# Side-chain mutations in an antibody Fv against an anti-sigma factor antagonist

The target was an anti-sigma factor antagonist from Bacteroidota. Its site was largely helical, with aliphatic side chains lying beside small polar residues and a few basic ones.

Target sequence: MDYSSKIDSGALILSLQGNLIGEEVGVALLKEADQAIGEGIKYCIIDINEVKYINSSGIGVLITILTKFRNQSGEVCIVNPSEHVKKLLIITKLNAIFNIESTVAEAILKLKS

Starting Fv: VH: QVQLVQSGAEVKKPGSSVKVSCKASGGTFGKYLIHWVRQAPGQGLEWMGGIIPAVDLLDYNQRFKGRVTITADESTSTAYMELSSLRSEDTAVYYCAREIDVRFFLWVLAYWGQGTLVTVSS VL: DIVMTQTPLSLSVTPGQPASISCRSSQSLLKILGKYLLHWYLQKPGQSPQLLIYFNSKRFSGVPDRFSGSGSGTDFTLKISRVEAEDVGVYYCMQSYQVPITFGQGTKLEIK

Predicted starting complex, target first:
Amino acid sequence: MDYSSKIDSGALILSLQGNLIGEEVGVALLKEADQAIGEGIKYCIIDINEVKYINSSGIGVLITILTKFRNQSGEVCIVNPSEHVKKLLIITKLNAIFNIESTVAEAILKLKS
Amino acid sequence: QVQLVQSGAEVKKPGSSVKVSCKASGGTFGKYLIHWVRQAPGQGLEWMGGIIPAVDLLDYNQRFKGRVTITADESTSTAYMELSSLRSEDTAVYYCAREIDVRFFLWVLAYWGQGTLVTVSS
Amino acid sequence: DIVMTQTPLSLSVTPGQPASISCRSSQSLLKILGKYLLHWYLQKPGQSPQLLIYFNSKRFSGVPDRFSGSGSGTDFTLKISRVEAEDVGVYYCMQSYQVPITFGQGTKLEIK
């Protein structure tokens, strides 16, 4: 799996590609979160538009990122889940703890409101 | 009441495969993470992986990379674990276990099957 | 992988006396959604493991209040205020903070 990161509009934006299955890329994503938090960033947007599959390890990475930002009085929003991932989030009740939006622009508005 | 009933003990030769079943009752099957844990004789517990059947969510301990296959059949409320290329060190009791709650991916193994002894010997 | 180290590995206790089992993780277990993902199991002789304590301090249904859990970070403790004959078995801690899920090596409790 690959990812890219940037700071835009006061938020860390992580754009993920491929399968979110935890391991190596998960460590890298957590380091990105820690670095952004160390710079005073309180909001994170995780764009999963190009994520086809996610497992328990991948969900664990998302929950850990959420926890890190919420511990700093921040928040995380997930954008662009596929229909399969959306169903998984609903069945596991994770849709109740994540903010989920269709676009990065909507997520920025949600997080800063 | 949640119950997990596993298939019976098996004796296998090195290099073969074993498939252990875990039938769940007393609750909704497909939405709960079903875990597999093994215990070699006189040893501790080792997590192997798990599945959420309704969405075919799979997770494996990389230690078993390429040797373990976890599946489920919602129509029979049964999860399966298949371990291939068996070695003598795979001799163990294999347990299935169900998550305490579907919510928030908590990974609390609350309900356990009775265990299945798999013996690998020449 | 997070290594869970239990001490002692073996414990012999007179009935009615307290017992304490330590579990140390190789890295700090942060609270996730307000919870420590650290759990305790008992495996009685000839039985499957059974859940005792989850989220560090919550007793599972049917577990007597003589069992308690505490700790934070890397150091967690299971306490039994008054050991009874039925408490014999092997106690395991388990972390679910990070995959793969890992168990401590176990603490065998015996009655003396």

All structures and changes in binding described here were computed, and none was measured. Residues are numbered sequentially along each chain. Binder residues are marked VH or VL, and the rest belong to the target.

In the starting model, CDR-H2 lay against Tyr53, Asn55, Ser56, Ser57, Lys87 and Leu88. CDR-H3 met Ser56, Ile59, Thr92 and Lys93, while CDR-L1 reached Ile63, Thr67 and Ile97. Each mutant was built on and compared with the reference, the best design up to that point.

## VH V55A

VH V55A was likely a setback. In CDR-H2, VH Val55 had packed against Lys87 and Leu88, whereas the alanine mutant could not be placed reliably. A lysine offers a hydrocarbon stem as well as a charge, and a lone methyl group was probably too short to reach that stem or the adjacent leucine.

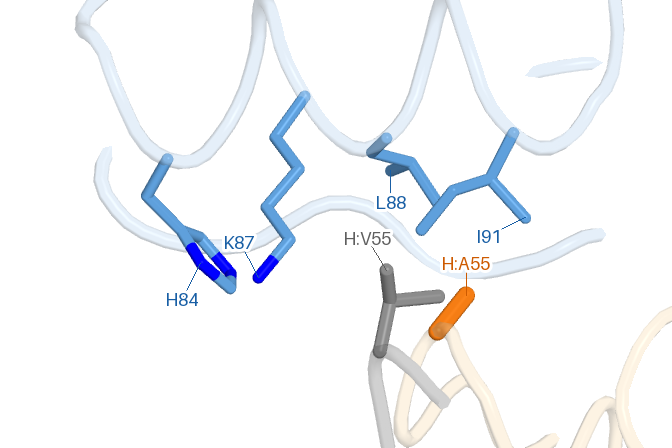
VH V55A is shown with the old side chain in gray, the new one in orange, and target His84, Lys87, Leu88 and Ile91 in blue. Throughout, dashed lines are the polar contacts of just the one model drawn; the text follows the consensus of the predictions, so the two can differ.

## VL I32N

The VL I32N change seemed to hurt predicted binding badly. VL Ile32 of CDR-L1 had rested on Thr67, and with asparagine no dependable complex emerged. The two residues are similar in size, so the likely problem was polarity: an amide is costly to bury without hydrogen-bond partners.

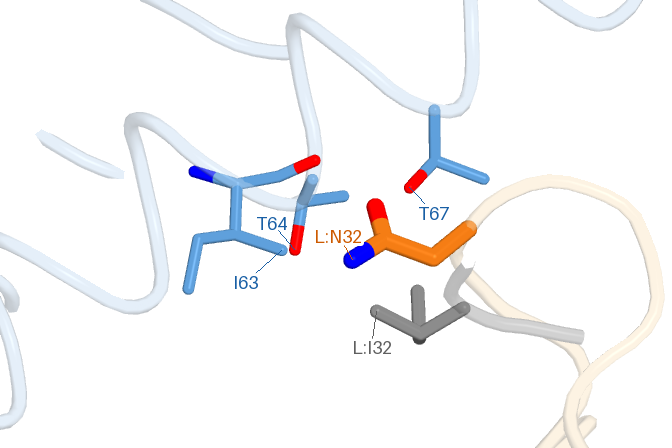
VL I32N is laid onto the reference pose beside target Ile63, Thr64 and Thr67.

## VH F105V

The VH F105V mutant was predicted to bind less avidly than the reference. VH Phe105 of CDR-H3 had lain across Ser56, Ile59 and Thr92. The mutant's placement was uncertain, but valine, short and branched at its beta carbon, plausibly could not span this surface.

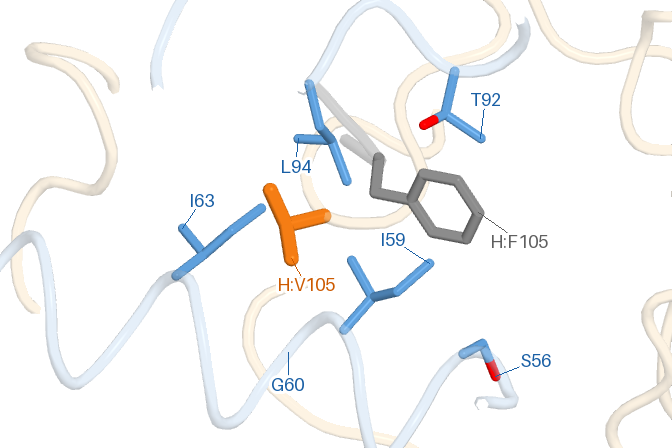
VH F105V is shown with target Ser56, Ile59, Thr92 and Leu94.

## VH L57E and VH F104I

With VH L57E and F104I together, the modelled grip on the target loosened. VH Leu57 had contacted Asn55, Ser56 and Leu88, while VH Phe104 had only grazed Thr92. The mutant gave no trustworthy binding geometry. A carboxylate beside Leu88 may have been unfavorable, although the effects of the two mutations could not be separated.

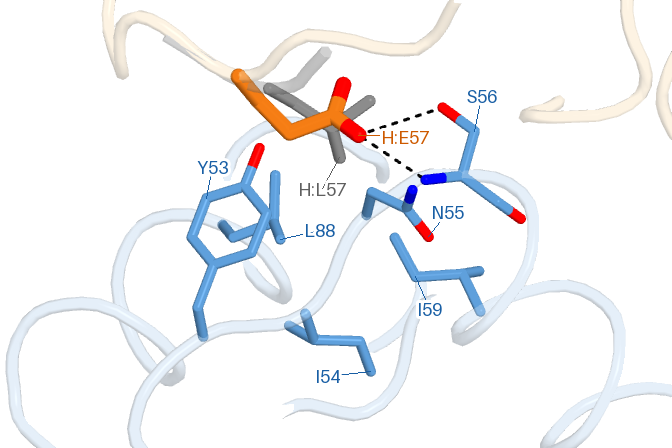
VH L57E is shown with target Tyr53, Asn55, Ser56 and Leu88.

## VH V102I

In silico, the affinity of VH V102I was on par with the reference. VH Val102 of CDR-H3 had brushed Ile91, Thr92 and Lys93, and isoleucine made no consistent contact. So peripheral a side chain apparently had little to lose, and the starting design remained the reference.

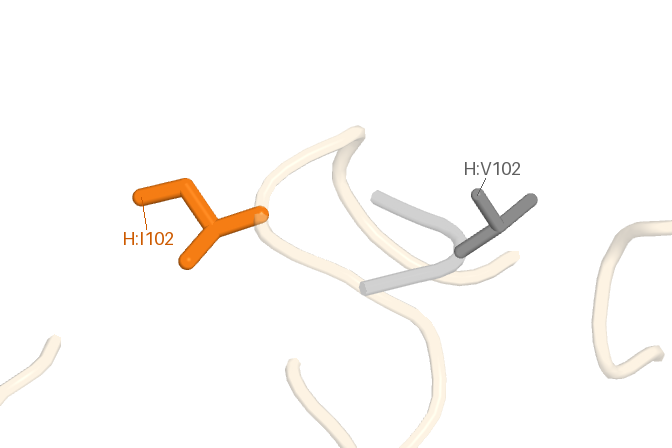
VH V102I is shown with the old binder laid onto the new pose and no target residue near enough to draw.

## VH F105L and VH W107K

When VH F105L and W107K were made together, predicted binding went up. VH Leu105 kept the phenylalanine's contacts with Ser56, Ile59 and Thr92, suggesting that a ring was unnecessary if the side chain reached farther than valine. VH Trp107 had leaned on Ser56, whereas the lysine, with its flexible chain and terminal amine, hydrogen-bonded to it. Neither mutation was tested alone, so the gain belonged to the pair, and both entered the reference.

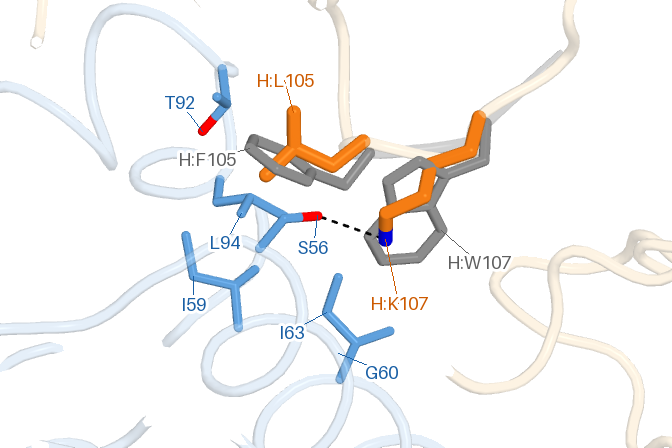
VH F105L and W107K are shown with target Ser56, Ile59, Thr92 and Leu94.

## VH V55I

VH V55I was likely a wash. In the current reference VH Val55 touched Lys87 and Ile91, and isoleucine reached Leu88 as well. The wider contact brought no clear benefit, perhaps because valine already supplied enough nonpolar surface. Valine was retained.

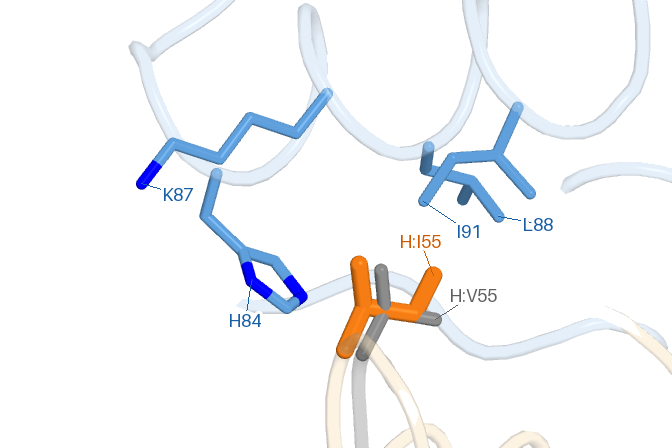
VH V55I is shown with target His84, Lys87, Leu88 and Ile91.

## VH L57M

The VH L57M change seemed to help predicted binding. VH Leu57 had been resting on Asn55 and Leu88, and methionine kept those contacts while adding Ser56. Next door, the backbone of VH Leu58 gained a hydrogen bond to Asn55. An unbranched but still nonpolar side chain may have let CDR-H2 settle more closely against the target loop. This mutant became the reference.

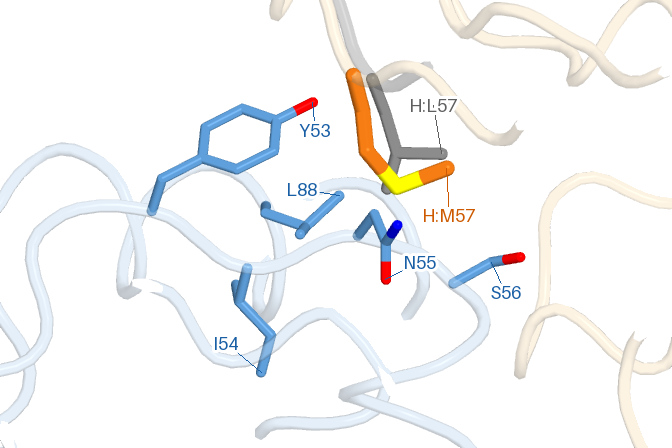
VH L57M is shown with target Tyr53, Ile54, Asn55, Ser56 and Leu88.

## VH V55K

The VH V55K mutant was expected to bind far less avidly than the reference. VH Val55 had sat against Lys87, and the lysine mutant found no convincing position on the target. Repulsion between like charges was a reasonable explanation. Taken with alanine and isoleucine, this pointed to a need for an uncharged side chain of moderate bulk.

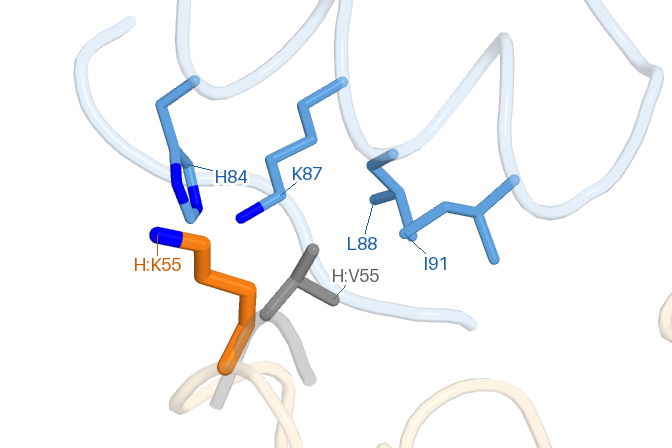
VH V55K is laid onto the reference pose beside target His84, Lys87, Leu88 and Ile91.

## VL I32M

The computed grip of VL I32M neither tightened nor loosened. Methionine exchanged the isoleucine's contact with Thr67 for Ile63 and Ile97, while VL Leu33 lost Ile97. Farther away, the VH Val55 backbone gained a hydrogen bond to His84 and VH Val102 settled onto Ile91, but VH Leu58 and VH Asp59 lost their hydrogen bonds to Asn55. These shifts apparently cancelled out. Unlike asparagine, another hydrophobic residue was tolerated here, though it was not kept.

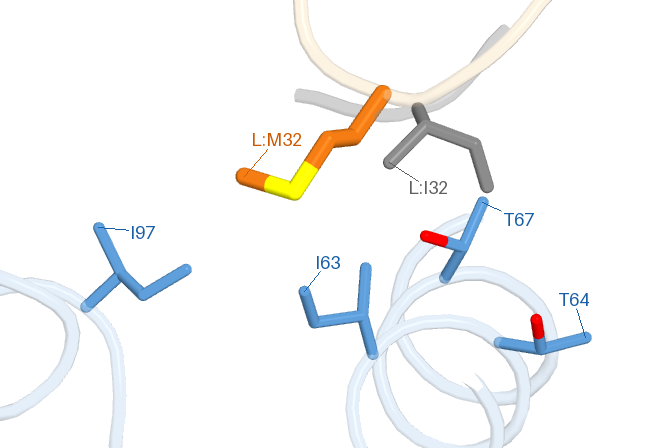
VL I32M is shown with target Ile63, Thr64, Thr67 and Ile97.

## VH R103L

In silico, the affinity of VH R103L declined relative to the reference. Arginine and leucine both packed against Lys93 from this CDR-H3 position, and VH Met57 even gained a contact with Ile54. The contacts therefore did not explain the decline. Removing a positive charge next to a lysine might have looked attractive, but the arginine stayed.

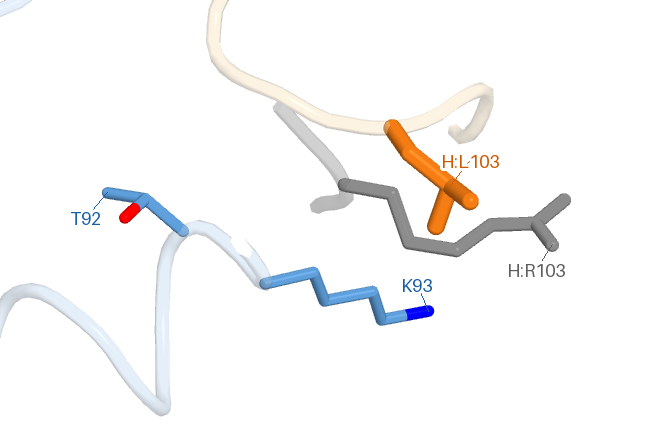
VH R103L is shown with target Thr92 and Lys93.

## VL K31H

When VL K31H was introduced, predicted binding rose. VL Lys31 of CDR-L1 had skimmed Thr67, and histidine made similarly faint contact with Ile63. Its neighbor VL Ile32 gained packing against Leu66, while VH Asp59 lost its hydrogen bond to Asn55. The benefit may have been indirect, arising from a better seating of CDR-L1 on the helix. The histidine was carried forward.

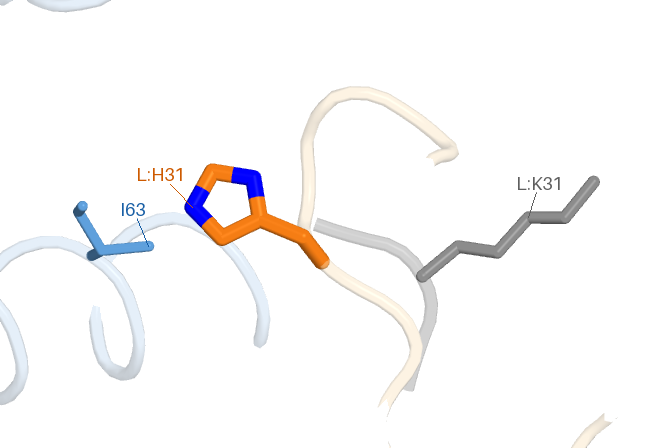
VL K31H is shown near target Ile63, with the old binder laid onto the new pose.

## VH I52M

VH I52M was likely an improvement. VH Ile52 of CDR-H2 had been in marginal contact with Leu88 and Thr92, and methionine only grazed Thr92. The larger change was at VH Asp59, which regained its hydrogen bond to Asn55, packed against that residue and bonded to the backbone of Ser57. Methionine may thus have acted by letting nearby polar groups align. It joined the reference.

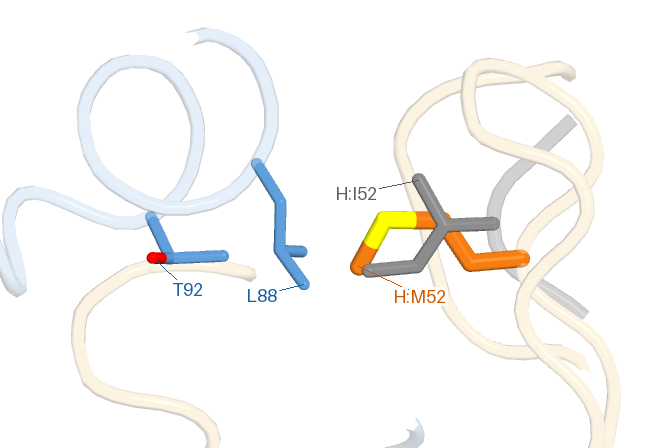
VH I52M is shown with target Leu88 and Thr92.

## VH D59L and VH L105I

The combination of VH D59L and L105I seemed to hurt predicted binding severely. VH Asp59 had hydrogen-bonded to Asn55 and Ser56 and to the backbone of Ser56 and Ser57. VH Leu105 had fitted against Ser56, Ile59, Thr92 and Leu94. No reliable complex was obtained for the mutant. Leucine cannot replace a carboxylate's hydrogen bonds, and beta-branched isoleucine may have fitted poorly, as valine seemed to. Either or both could have caused the loss.

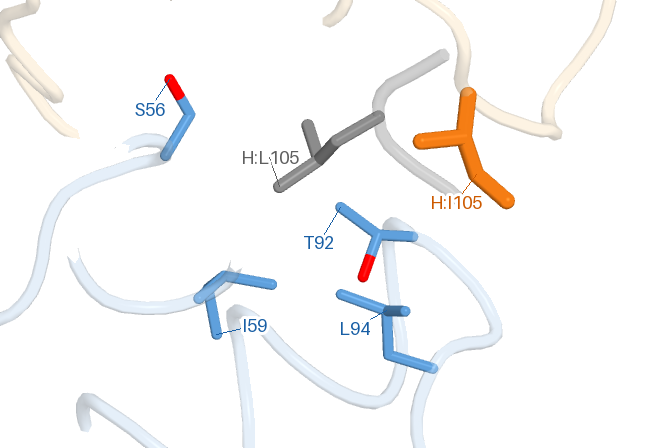
VH L105I is laid onto the reference pose beside target Ser56, Ile59, Thr92 and Leu94.

## VH V102I and VH L105P

The mutant carrying VH V102I and L105P was predicted to bind far less avidly than the reference. VH Val102 had lightly touched Ile91 and Thr92, whereas VH Leu105 had been well packed, and the mutant's binding mode was unresolved. Because VH V102I alone had been neutral in an earlier background, proline was the likelier cause. It would both shorten the side chain's reach and constrain the CDR-H3 backbone.

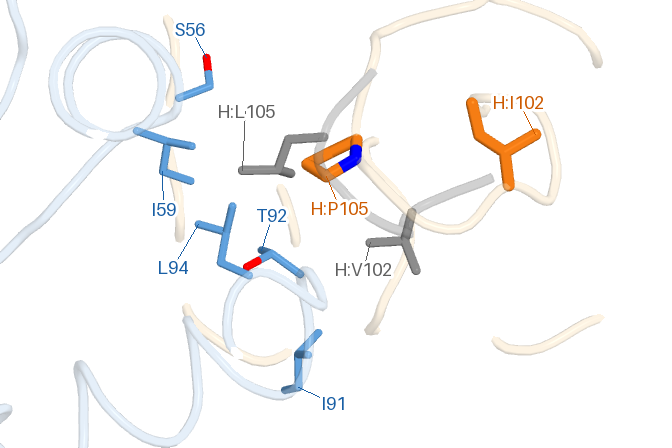
VH L105P and V102I are shown with target Ser56, Ile59, Ile91, Thr92 and Leu94.

## VH V102M

The modelled grip of VH V102M was neither tighter nor looser. Methionine, like valine, only brushed Ile91 and Thr92, and a contact gained between VH Lys31 and Ile91 made no evident difference. This again suggested a permissive position at the edge of the interface, and the reference was unchanged.

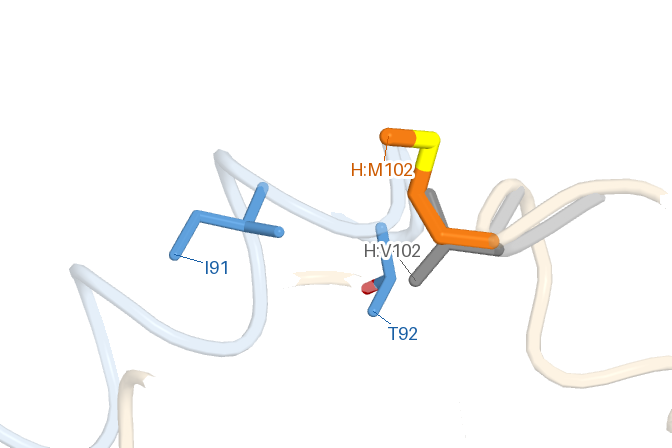
VH V102M is shown with target Ile91 and Thr92.

## The final design

The best design overall was the reference established by VH I52M. It carried VH I52M, L57M, F105L and W107K together with VL K31H. It was predicted to bind far better than the starting Fv, and its interface was modelled with confidence.

Final Fv: VH: QVQLVQSGAEVKKPGSSVKVSCKASGGTFGKYLIHWVRQAPGQGLEWMGGIMPAVDMLDYNQRFKGRVTITADESTSTAYMELSSLRSEDTAVYYCAREIDVRFLLKVLAYWGQGTLVTVSS VL: DIVMTQTPLSLSVTPGQPASISCRSSQSLLHILGKYLLHWYLQKPGQSPQLLIYFNSKRFSGVPDRFSGSGSGTDFTLKISRVEAEDVGVYYCMQSYQVPITFGQGTKLEIK

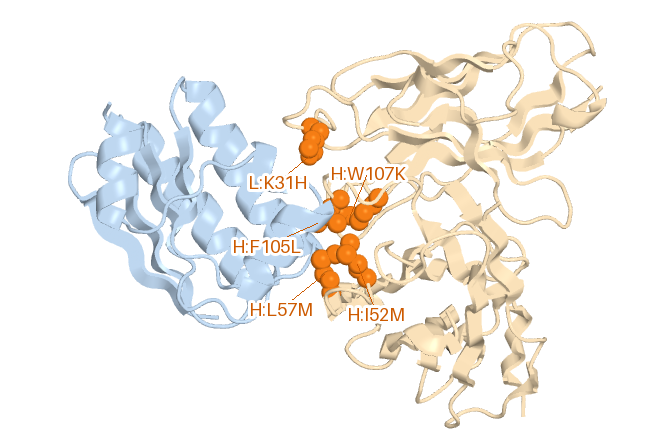
The whole final complex is shown with the target in pale blue, the binder in pale orange and the side chains that differ from the start as orange spheres.

## What the target wanted from a binder

Along the polar stretch from Tyr53 to Ser57, the predictions favored hydrogen-bond partners. VH Asp59 engaged Asn55, Ser56 and Ser57 where a helix begins, a natural place for a carboxylate because backbone amides are exposed there. The backbones of VH Asp56 and VH Leu58 bonded to the preceding loop, and framework VH Gln62 reached Glu23. Methionine was preferred at VH 52 and VH 57, possibly because its flexibility accommodated this network.

Around that stretch, they favored nonpolar side chains of suitable shape. Leucine at VH 105 covered Ile59, Thr92 and Leu94, and valine or isoleucine at VH 55 suited Lys87 and Leu88. Isoleucine or methionine at VL 32 suited the Ile63 helix, with VL Leu33 on Ile97. Beside Lys93, arginine was preferred to leucine at VH 103, while VH Phe104 packed against Lys93 and Ile97 and formed a main-chain hydrogen bond with Thr92.

At the margins, histidine was favored over lysine at VL 31, and larger nonpolar residues at VH 102 gained nothing. VH Lys107 was supported only as part of a pair, and its bond to Ser56 was not evident in the final model.

The predictions argued against alanine or lysine at VH 55, asparagine at VL 32, and valine or probably proline at VH 105. The pairs VH L57E with F104I and VH D59L with L105I were also disfavored, although the blame within each pair remained open.